# Designing a minibinder against peptide deformylase

The starting design was a 64-residue minibinder set against peptide deformylase from Acidobacteriaceae, an enzyme that removes the formyl group from newly made proteins. All structures and binding outcomes described here were computed, not measured.

Target sequence: MLLNICTAGDPVLRKQARALSQEEILSPAIQELVKNMRETMWRAPGVGLAAPQIGESLQLAVLEGRPQFHKKMNEAEVKEWQSTPYDYLAIFNPKIELLPAHVSAYEGCLSIPGFMASVPRSQSVRVTCLNEKAEPQVIEAEGWFARILQHEIDHLNGVLYIDRMESGTFTTIEHYKQYVAPPVTPS

Starting binder sequence: MEEKDFTEEELLELAEEAKKEKLTGDFFEKFLNMPDESFEEFKELLKEKGVKVSNVIISYLFQF

Modelled complex:
Amino acid sequence: MLLNICTAGDPVLRKQARALSQEEILSPAIQELVKNMRETMWRAPGVGLAAPQIGESLQLAVLEGRPQFHKKMNEAEVKEWQSTPYDYLAIFNPKIELLPAHVSAYEGCLSIPGFMASVPRSQSVRVTCLNEKAEPQVIEAEGWFARILQHEIDHLNGVLYIDRMESGTFTTIEHYKQYVAPPVTPS
Amino acid sequence: MEEKDFTEEELLELAEEAKKEKLTGDFFEKFLNMPDESFEEFKELLKEKGVKVSNVIISYLFQF
């Protein structure tokens, strides 16, 4: 079932989301929510979606990187975007460790449609959380995957990328494509 | 993940759809599952329509 995506200005996006118990994670209601969030992310389309973005103030996010995108990218794009493949995952109750090295890159958000900005993020992170089976998991990530994890976990703390962005870089997606995106035209 | 052969008509429809301001999840399923030979033809069709492949990728990859 497709869920409605809340946009910036909705108070739910500014709340500290609550943690879920293991019993809640395993409940039919939360298992259904995870499935609906994944479908909603696909149809939007997007590479990540946090529960506050669909109106639920819960410590839950889904991410899907689609490794097939690497086959559609040239070498310059892979390097520029620090593309690191990852598969689908759901995370509950995450705790994130940020390594000190920072890298700036552009982000968009399904809750701030039509815009992008450059955001400094940690190059590498370590996330401890529960999976959709309520089992402990540890995720060590770098590059694009690390960036997406930081973005989605920020949503669980009421933080939007516009709070951290380099404000002079804020742009429409159209103008990003025209003026900022690397040239990929064959010579 | 299953590669899918695309007819010329299907590639033309996708290339015309790629001009739209907003691309769908269904579009990206077809785009991602396109085999190499079809993708090379698709890139030529995009070029003819003034669409950069990088702009198609941006429409998805940067939506967190």

The binder met the target mainly through two helices and its tail. On helix 2, Asp26 and Glu29 formed salt bridges with target Arg43 and Arg66, while Phe28 and Leu32 leaned against target Phe69. On helix 4, Ile57, Ile58, Leu61 and Phe62 gathered around target Trp81. The last three binder residues made backbone hydrogen bonds with target Val47, Gly108 and Leu110, and the terminal Phe64 sat in a pocket lined by target residues including Trp144, Ile148 and His151.

Each design was made from the running best, initially this starting design, and compared with it.

1. Asp26Pro, Ser54Glu, Asn55Asp and Phe64Met together were predicted to be harmless, leaving the running best in place. Proline gave up the salt bridge to target Arg43, and Glu54 touched target Val184 but brought its negative charge near target Glu77. Met64 stayed in the pocket, with new backbone hydrogen bonds to target Gln53 and His151. Gains and losses may have cancelled.

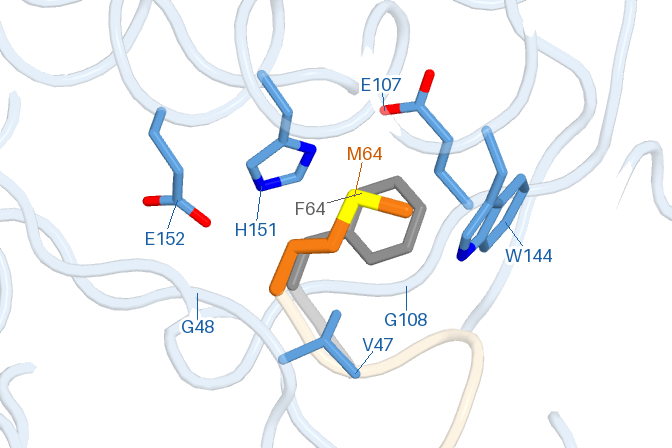
Phe64Met, with the old side chain in gray, the new one in orange and target residues, including Trp144 and His151, in blue. In every panel, a dashed line is a polar contact in that particular model; the text follows the consensus of the predictions, so the two can differ.

2. Ile57His alone was predicted to be neutral and was not kept. Isoleucine had rested among target Phe69, Lys72, Met73 and Trp81. Histidine preserved most of that packing and hydrogen-bonded to target Glu77 and the Lys72 backbone, which may have paid for placing a polar ring in greasy surroundings.

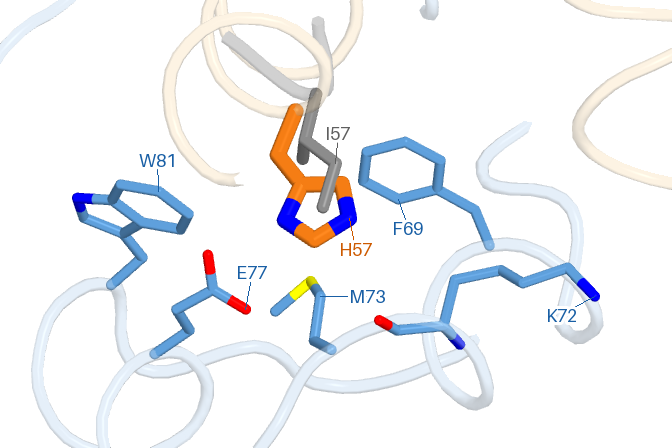
Ile57His among target Phe69, Lys72, Met73, Glu77 and Trp81.

3. Phe64Met by itself made no appreciable difference to predicted binding, so the starting design stood. Contacts with target Val47 and Arg147 and the backbone bond to target Leu110 were lost, while bonds to target Gln53 and His151 appeared. The flexible, nonpolar methionine seemed an even trade for the ring here.

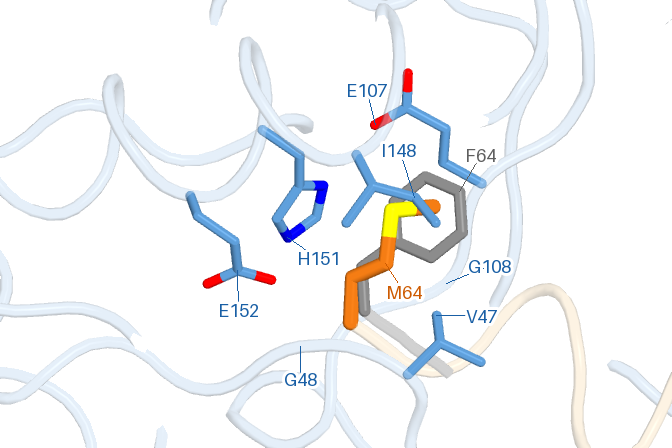
Phe64Met beside target Val47, Glu107, Ile148 and His151.

4. The combination of Phe28Met, Leu32Phe, Tyr60Phe and Phe64Tyr was computed to be harmless, but was not carried forward. Met28 no longer reached target Phe69, and Phe32 exchanged target Arg66 for Lys72. Phe60, lacking a hydroxyl, lost the hydrogen bond to target Gly46, while Tyr64 still occupied the pocket. All four replacements remained bulky and largely nonpolar, which may explain the tolerance.

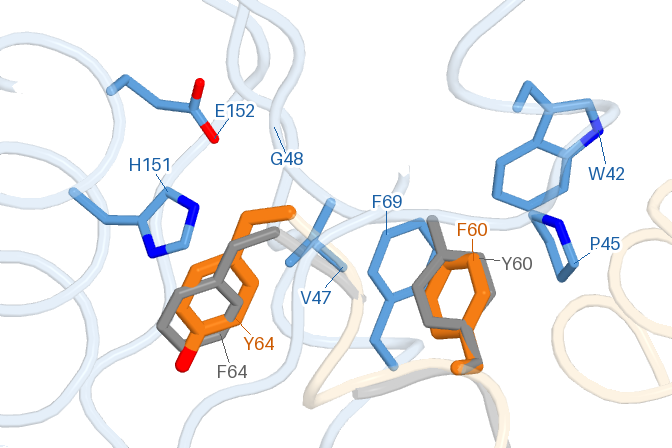
Phe64Tyr and Tyr60Phe with target Trp42, Val47, Phe69 and His151.

5. Gly25Ala with Leu61Thr was predicted to be helpful, and this design became the running best. Glycine had only grazed the target, whereas alanine settled against target Trp42 and Arg43; alanine also favors a helix more than glycine does. The smaller Thr61 left target Trp81 and Trp144 for Phe69. This comparison alone could not divide the credit between the changes.

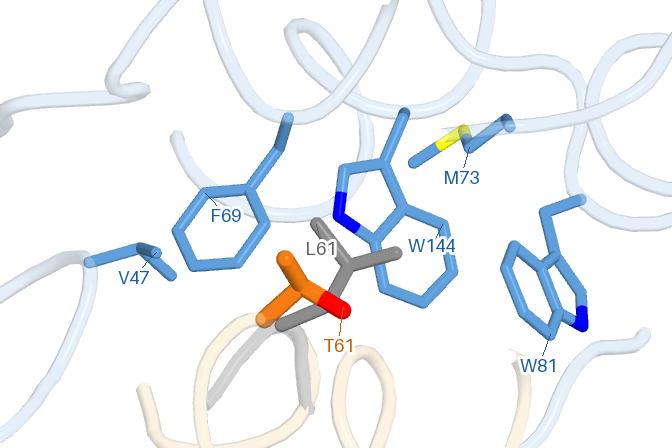
Leu61Thr near target Phe69, Trp81 and Trp144.

6. Glu29Ala, Phe31Glu, Asn33Asp and Phe64Lys were predicted to be very harmful as a group and were dropped. The binder could not be placed reliably, so only the old contacts offered clues. Glu29 had touched target Trp42, Phe31 had lain against target Phe69 and Lys72, and Asn33 had lacked a steady partner. Replacing two interface rings with charges was plausibly costly, especially with lysine at a largely nonpolar pocket bordered by target Arg147.

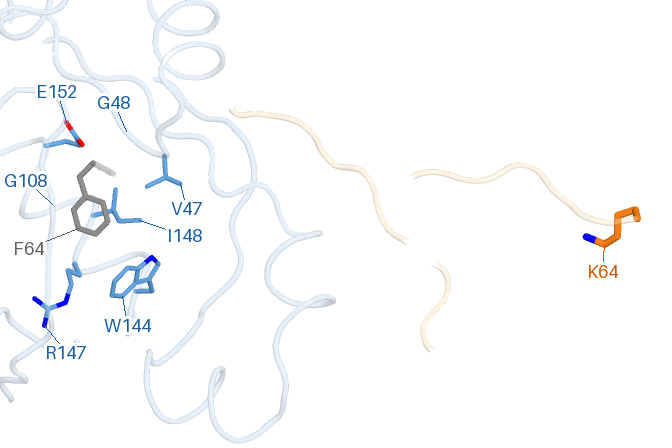
Phe64Lys laid onto the earlier design's pose, near target Trp144, Arg147 and Ile148.

7. Phe64Met, now alongside Ala25 and Thr61, was predicted to be helpful and joined the running best. Methionine retained contacts with target Glu107, Trp144, Arg147, Ile148 and His151 and the backbone bond to Gly108, but lost target Val47 and Leu110. Those contacts did not explain the gain. The same change had been neutral in design 3, so its value apparently depended on the rest of the binder.

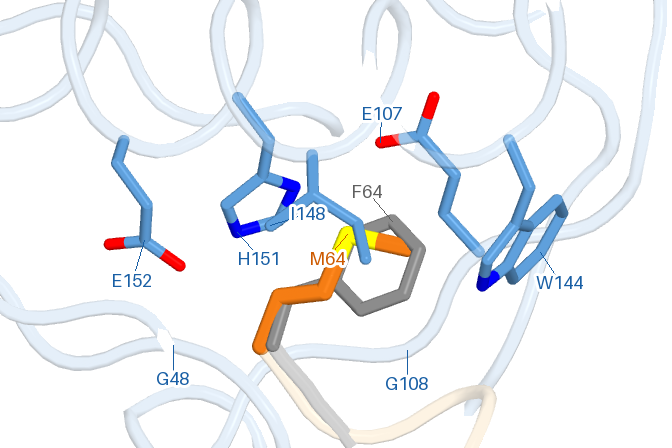
Phe64Met with target Glu107, Gly108, Trp144, Ile148 and His151.

8. Pairing Ile57His with Thr61Met was predicted to be harmful, and neither was kept. His57 had the same neighbors as isoleucine, but lacked the hydrogen bonds seen in design 2. Met61 gave up a backbone hydrogen bond to target Trp144, while extending its packing beyond target Phe69 to Met73, Trp81 and Trp144. An unsatisfied polar ring at position 57 was one possible cost.

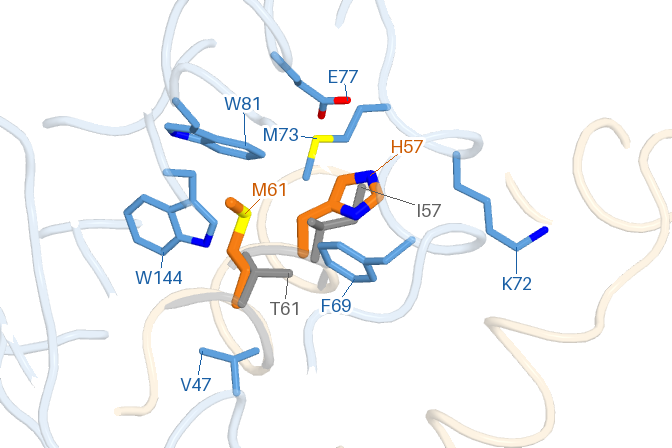
Ile57His and Thr61Met among target Phe69, Met73, Trp81 and Trp144.

9. On its own, Ile57His was now predicted to be very harmful and was rejected. Histidine again found no hydrogen-bond partner on the target, and both it and binder Thr61 lost touch with target Phe69. This patch may tolerate histidine only when its polar atoms are satisfied. The smaller setback in design 8 suggested that Met61 had cushioned the damage.

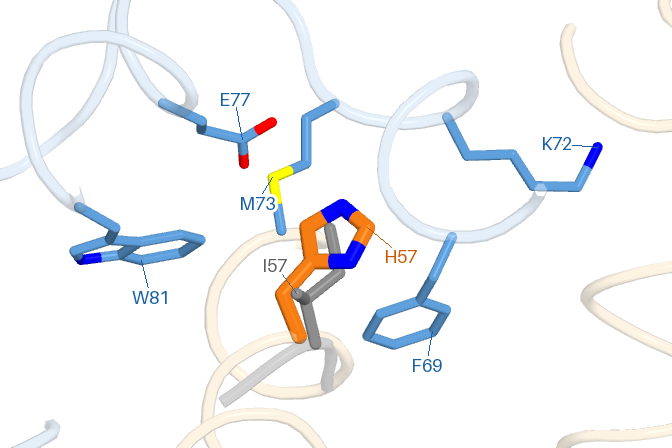
Ile57His beside target Phe69, Met73 and Trp81.

10. Lys52Met and Ile57Thr were together computed to be strongly harmful, so the running best held. Met52 gained a contact with target Pro183, where lysine had only skimmed the surface. Thr57 kept target Phe69 but lost Lys72, Met73 and Trp81, and binder Ser54 and Ile58 also parted from that tryptophan. A smaller, polar residue probably covered this patch poorly, although its effect was not isolated.

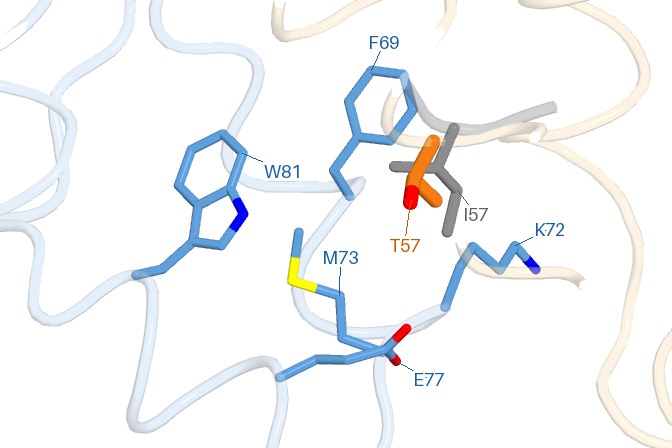
Ile57Thr with target Phe69, Lys72, Met73 and Trp81.

11. A design carrying Ala25Gly, Glu41Lys, Lys52Pro and Asn55Asp was predicted to be very harmful and was set aside. Without the methyl group, position 25 had little contact with target Trp42 and Arg43. Neither Lys41 nor Pro52 steadily met the target, and Asp55 stayed against target Lys177 as asparagine had. Lost packing or a loop constrained by proline could have contributed.

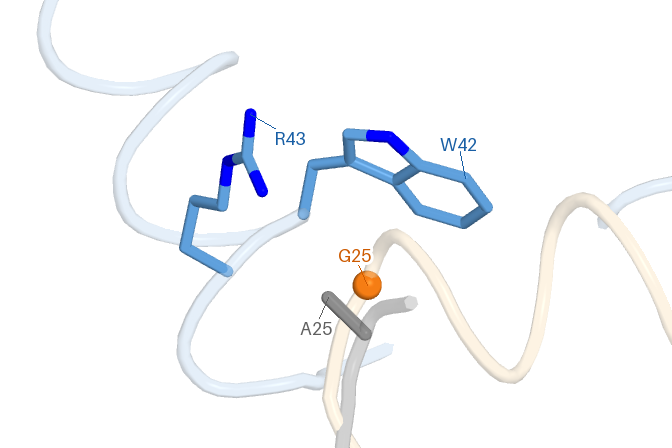
Ala25Gly next to target Trp42 and Arg43.

12. Asp26Glu, Asn33His, Asn55Asp and Thr61Met were predicted to be helpful together, and all entered the running best. Asp26 had by now only a faint contact with target Arg43, and the longer glutamate restored the salt bridge. Met61 traded threonine's contact with target Phe69 for Met73, Trp81 and Trp144, a nonpolar cluster suited to its long side chain. His33 merely brushed the target, while Asp55 remained beside the positively charged target Lys177. No single change could be given the credit.

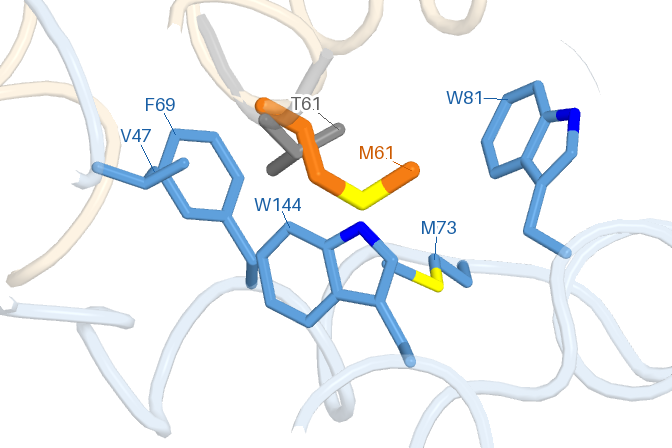
Thr61Met among target Phe69, Met73, Trp81 and Trp144.

13. The prediction for Phe28Trp, Met34Tyr, Tyr60Val and Met64Trp was strongly harmful, and none was retained. Valine was too short to keep tyrosine's contacts with target Gly46, Val47 and Arg66. Trp28 lost target Phe69, and the salt bridge from binder Glu26 to target Arg43 disappeared. Tyr34 kept the backbone bond to target Lys72. Trp64 touched more of the pocket than methionine had, a reminder that added contact at one site need not improve a design.

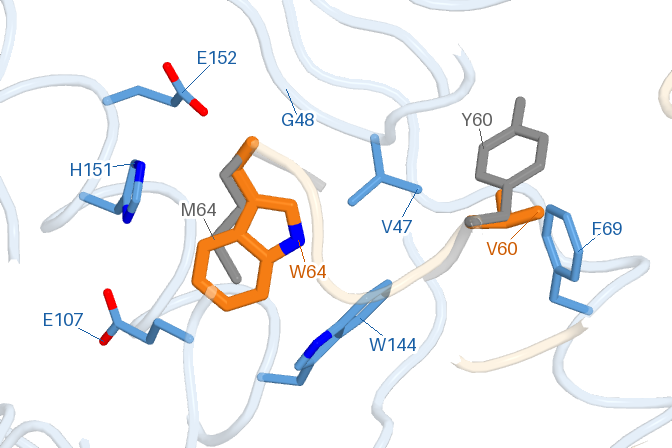
Met64Trp and Tyr60Val with target Val47, Phe69, Trp144 and His151.

14. Met34Tyr alone was predicted to be very harmful and was discarded. Its backbone bond to target Lys72 survived. Elsewhere, binder Asp36 gained a salt bridge to that lysine as Ile57 lost contact with it, and binder Ile58 shifted from target Lys177 to Met116. The local contact did not explain so large a loss; the ring may have disturbed how the binder's helices sat.

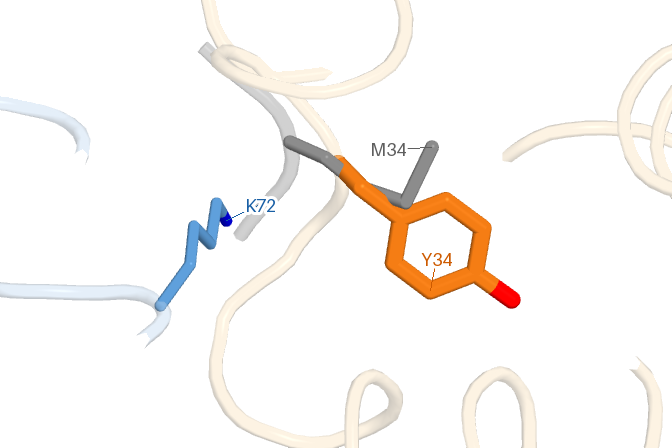
Met34Tyr beside target Lys72.

15. The single change Ala25Gly was computed to be very harmful, so alanine stayed. Packing against target Trp42 and Arg43 dwindled to a glancing touch on Trp42, with no other contact changes. This isolated the value of one methyl group, which probably filled a small gap, steadied helix 2, or both.

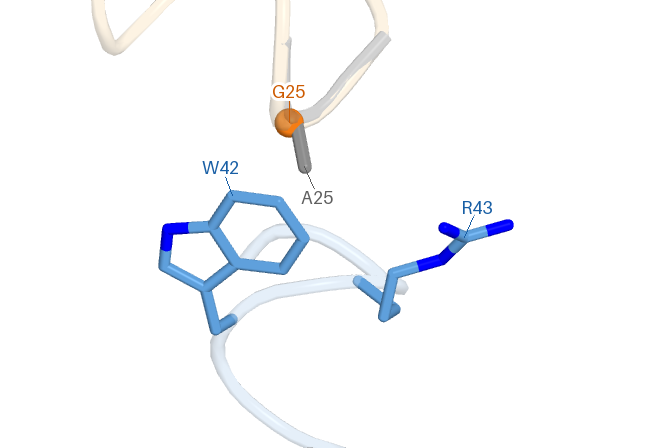
Ala25Gly with target Trp42 and Arg43.

16. Phe39Pro was predicted to be severely harmful and was not adopted. Phenylalanine had rested against target Lys72, and the variant gave no dependable bound arrangement. Proline removes both the aromatic ring and a backbone hydrogen-bond donor, so it may have disrupted helix 3 and the surrounding fold.

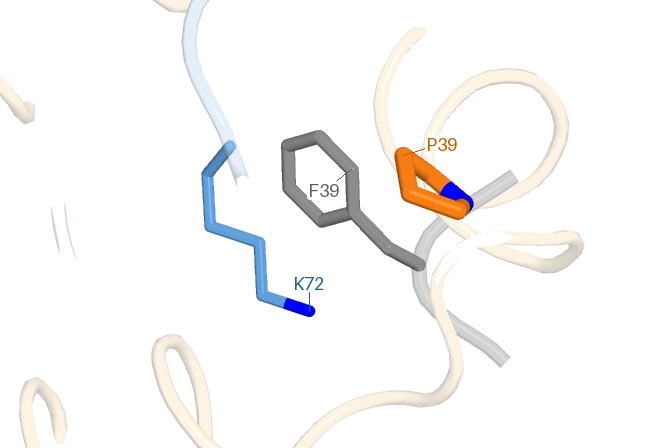
Phe39Pro near target Lys72.

17. Together, Phe28Met, Lys52Arg, Ile57Leu and Phe62Gly were predicted to be very harmful, leaving the running best unchanged. Gly62 kept the backbone bond to target Gly108 but surrendered the ring's contacts with target Trp81, Tyr106 and Met116. Leu57 lost target Lys72 and Trp81. Met28 moved from target Pro45 to Trp42, and Arg52 bonded to the backbone of target Pro182 instead of Lys177. Reduced packing around target Trp81 was a likely contributor.

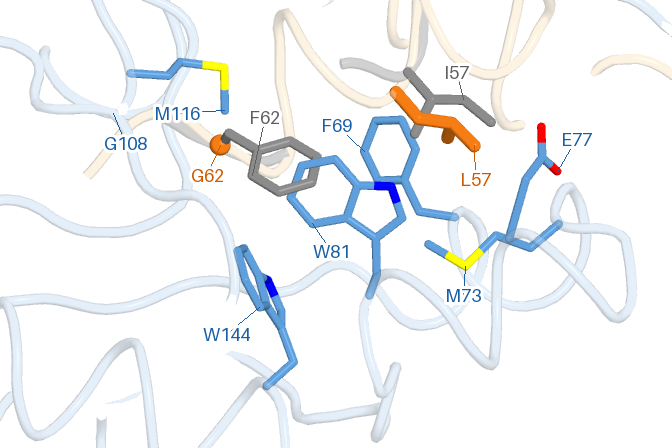
Phe62Gly and Ile57Leu among target Phe69, Trp81, Gly108 and Met116.

18. Ala25Gly with Lys52Ser was predicted to be strongly harmful and was rejected. Glycine again made little contact with target Trp42 and Arg43, and Ser52 lost lysine's hydrogen bond to the backbone of target Lys177. Since Ala25Gly alone had caused a large setback, serine's share remained unclear.

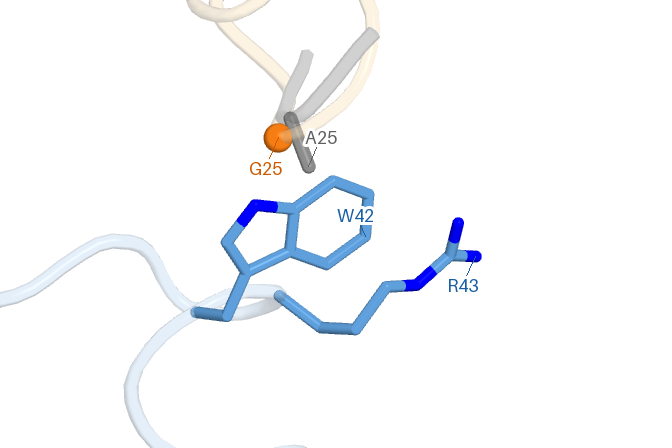
Ala25Gly alongside target Trp42 and Arg43.

The overall best was design 12, with a confidently modelled interface and far better predicted binding than the start. It differed from the starting design by Gly25Ala, Asp26Glu, Asn33His, Asn55Asp, Leu61Met and Phe64Met.

Final binder sequence: MEEKDFTEEELLELAEEAKKEKLTAEFFEKFLHMPDESFEEFKELLKEKGVKVSDVIISYMFQM

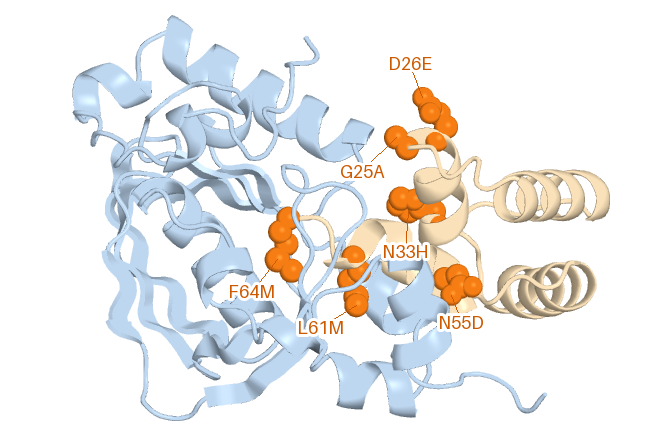
The whole final complex, with the target in pale blue, the binder in pale orange and side chains that differ from the start as orange spheres.

Against this target, the predictions favored nonpolar cover around target Trp81, supplied by binder Ile57, Ile58, Met61 and Phe62, with an aromatic residue at position 60 reaching target Val47 and Phe69. They favored a tail whose backbone paired with target Val47 and Gly108, ending in a sizeable uncharged residue; methionine matched or bettered phenylalanine there, depending on the background. On helix 2, alanine at position 25 against target Trp42 and Arg43 had the clearest support. Acidic residues at 26 and 29 complemented target Arg43 and Arg66, though neither was tested alone.

The predictions argued against glycine at binder position 25, tyrosine at 34, proline at 39 and a polar residue without hydrogen-bond partners at 57. Less certainly, because these came with other changes, they also disfavored small residues at 60 or 62 and charged ones at 31 or 64.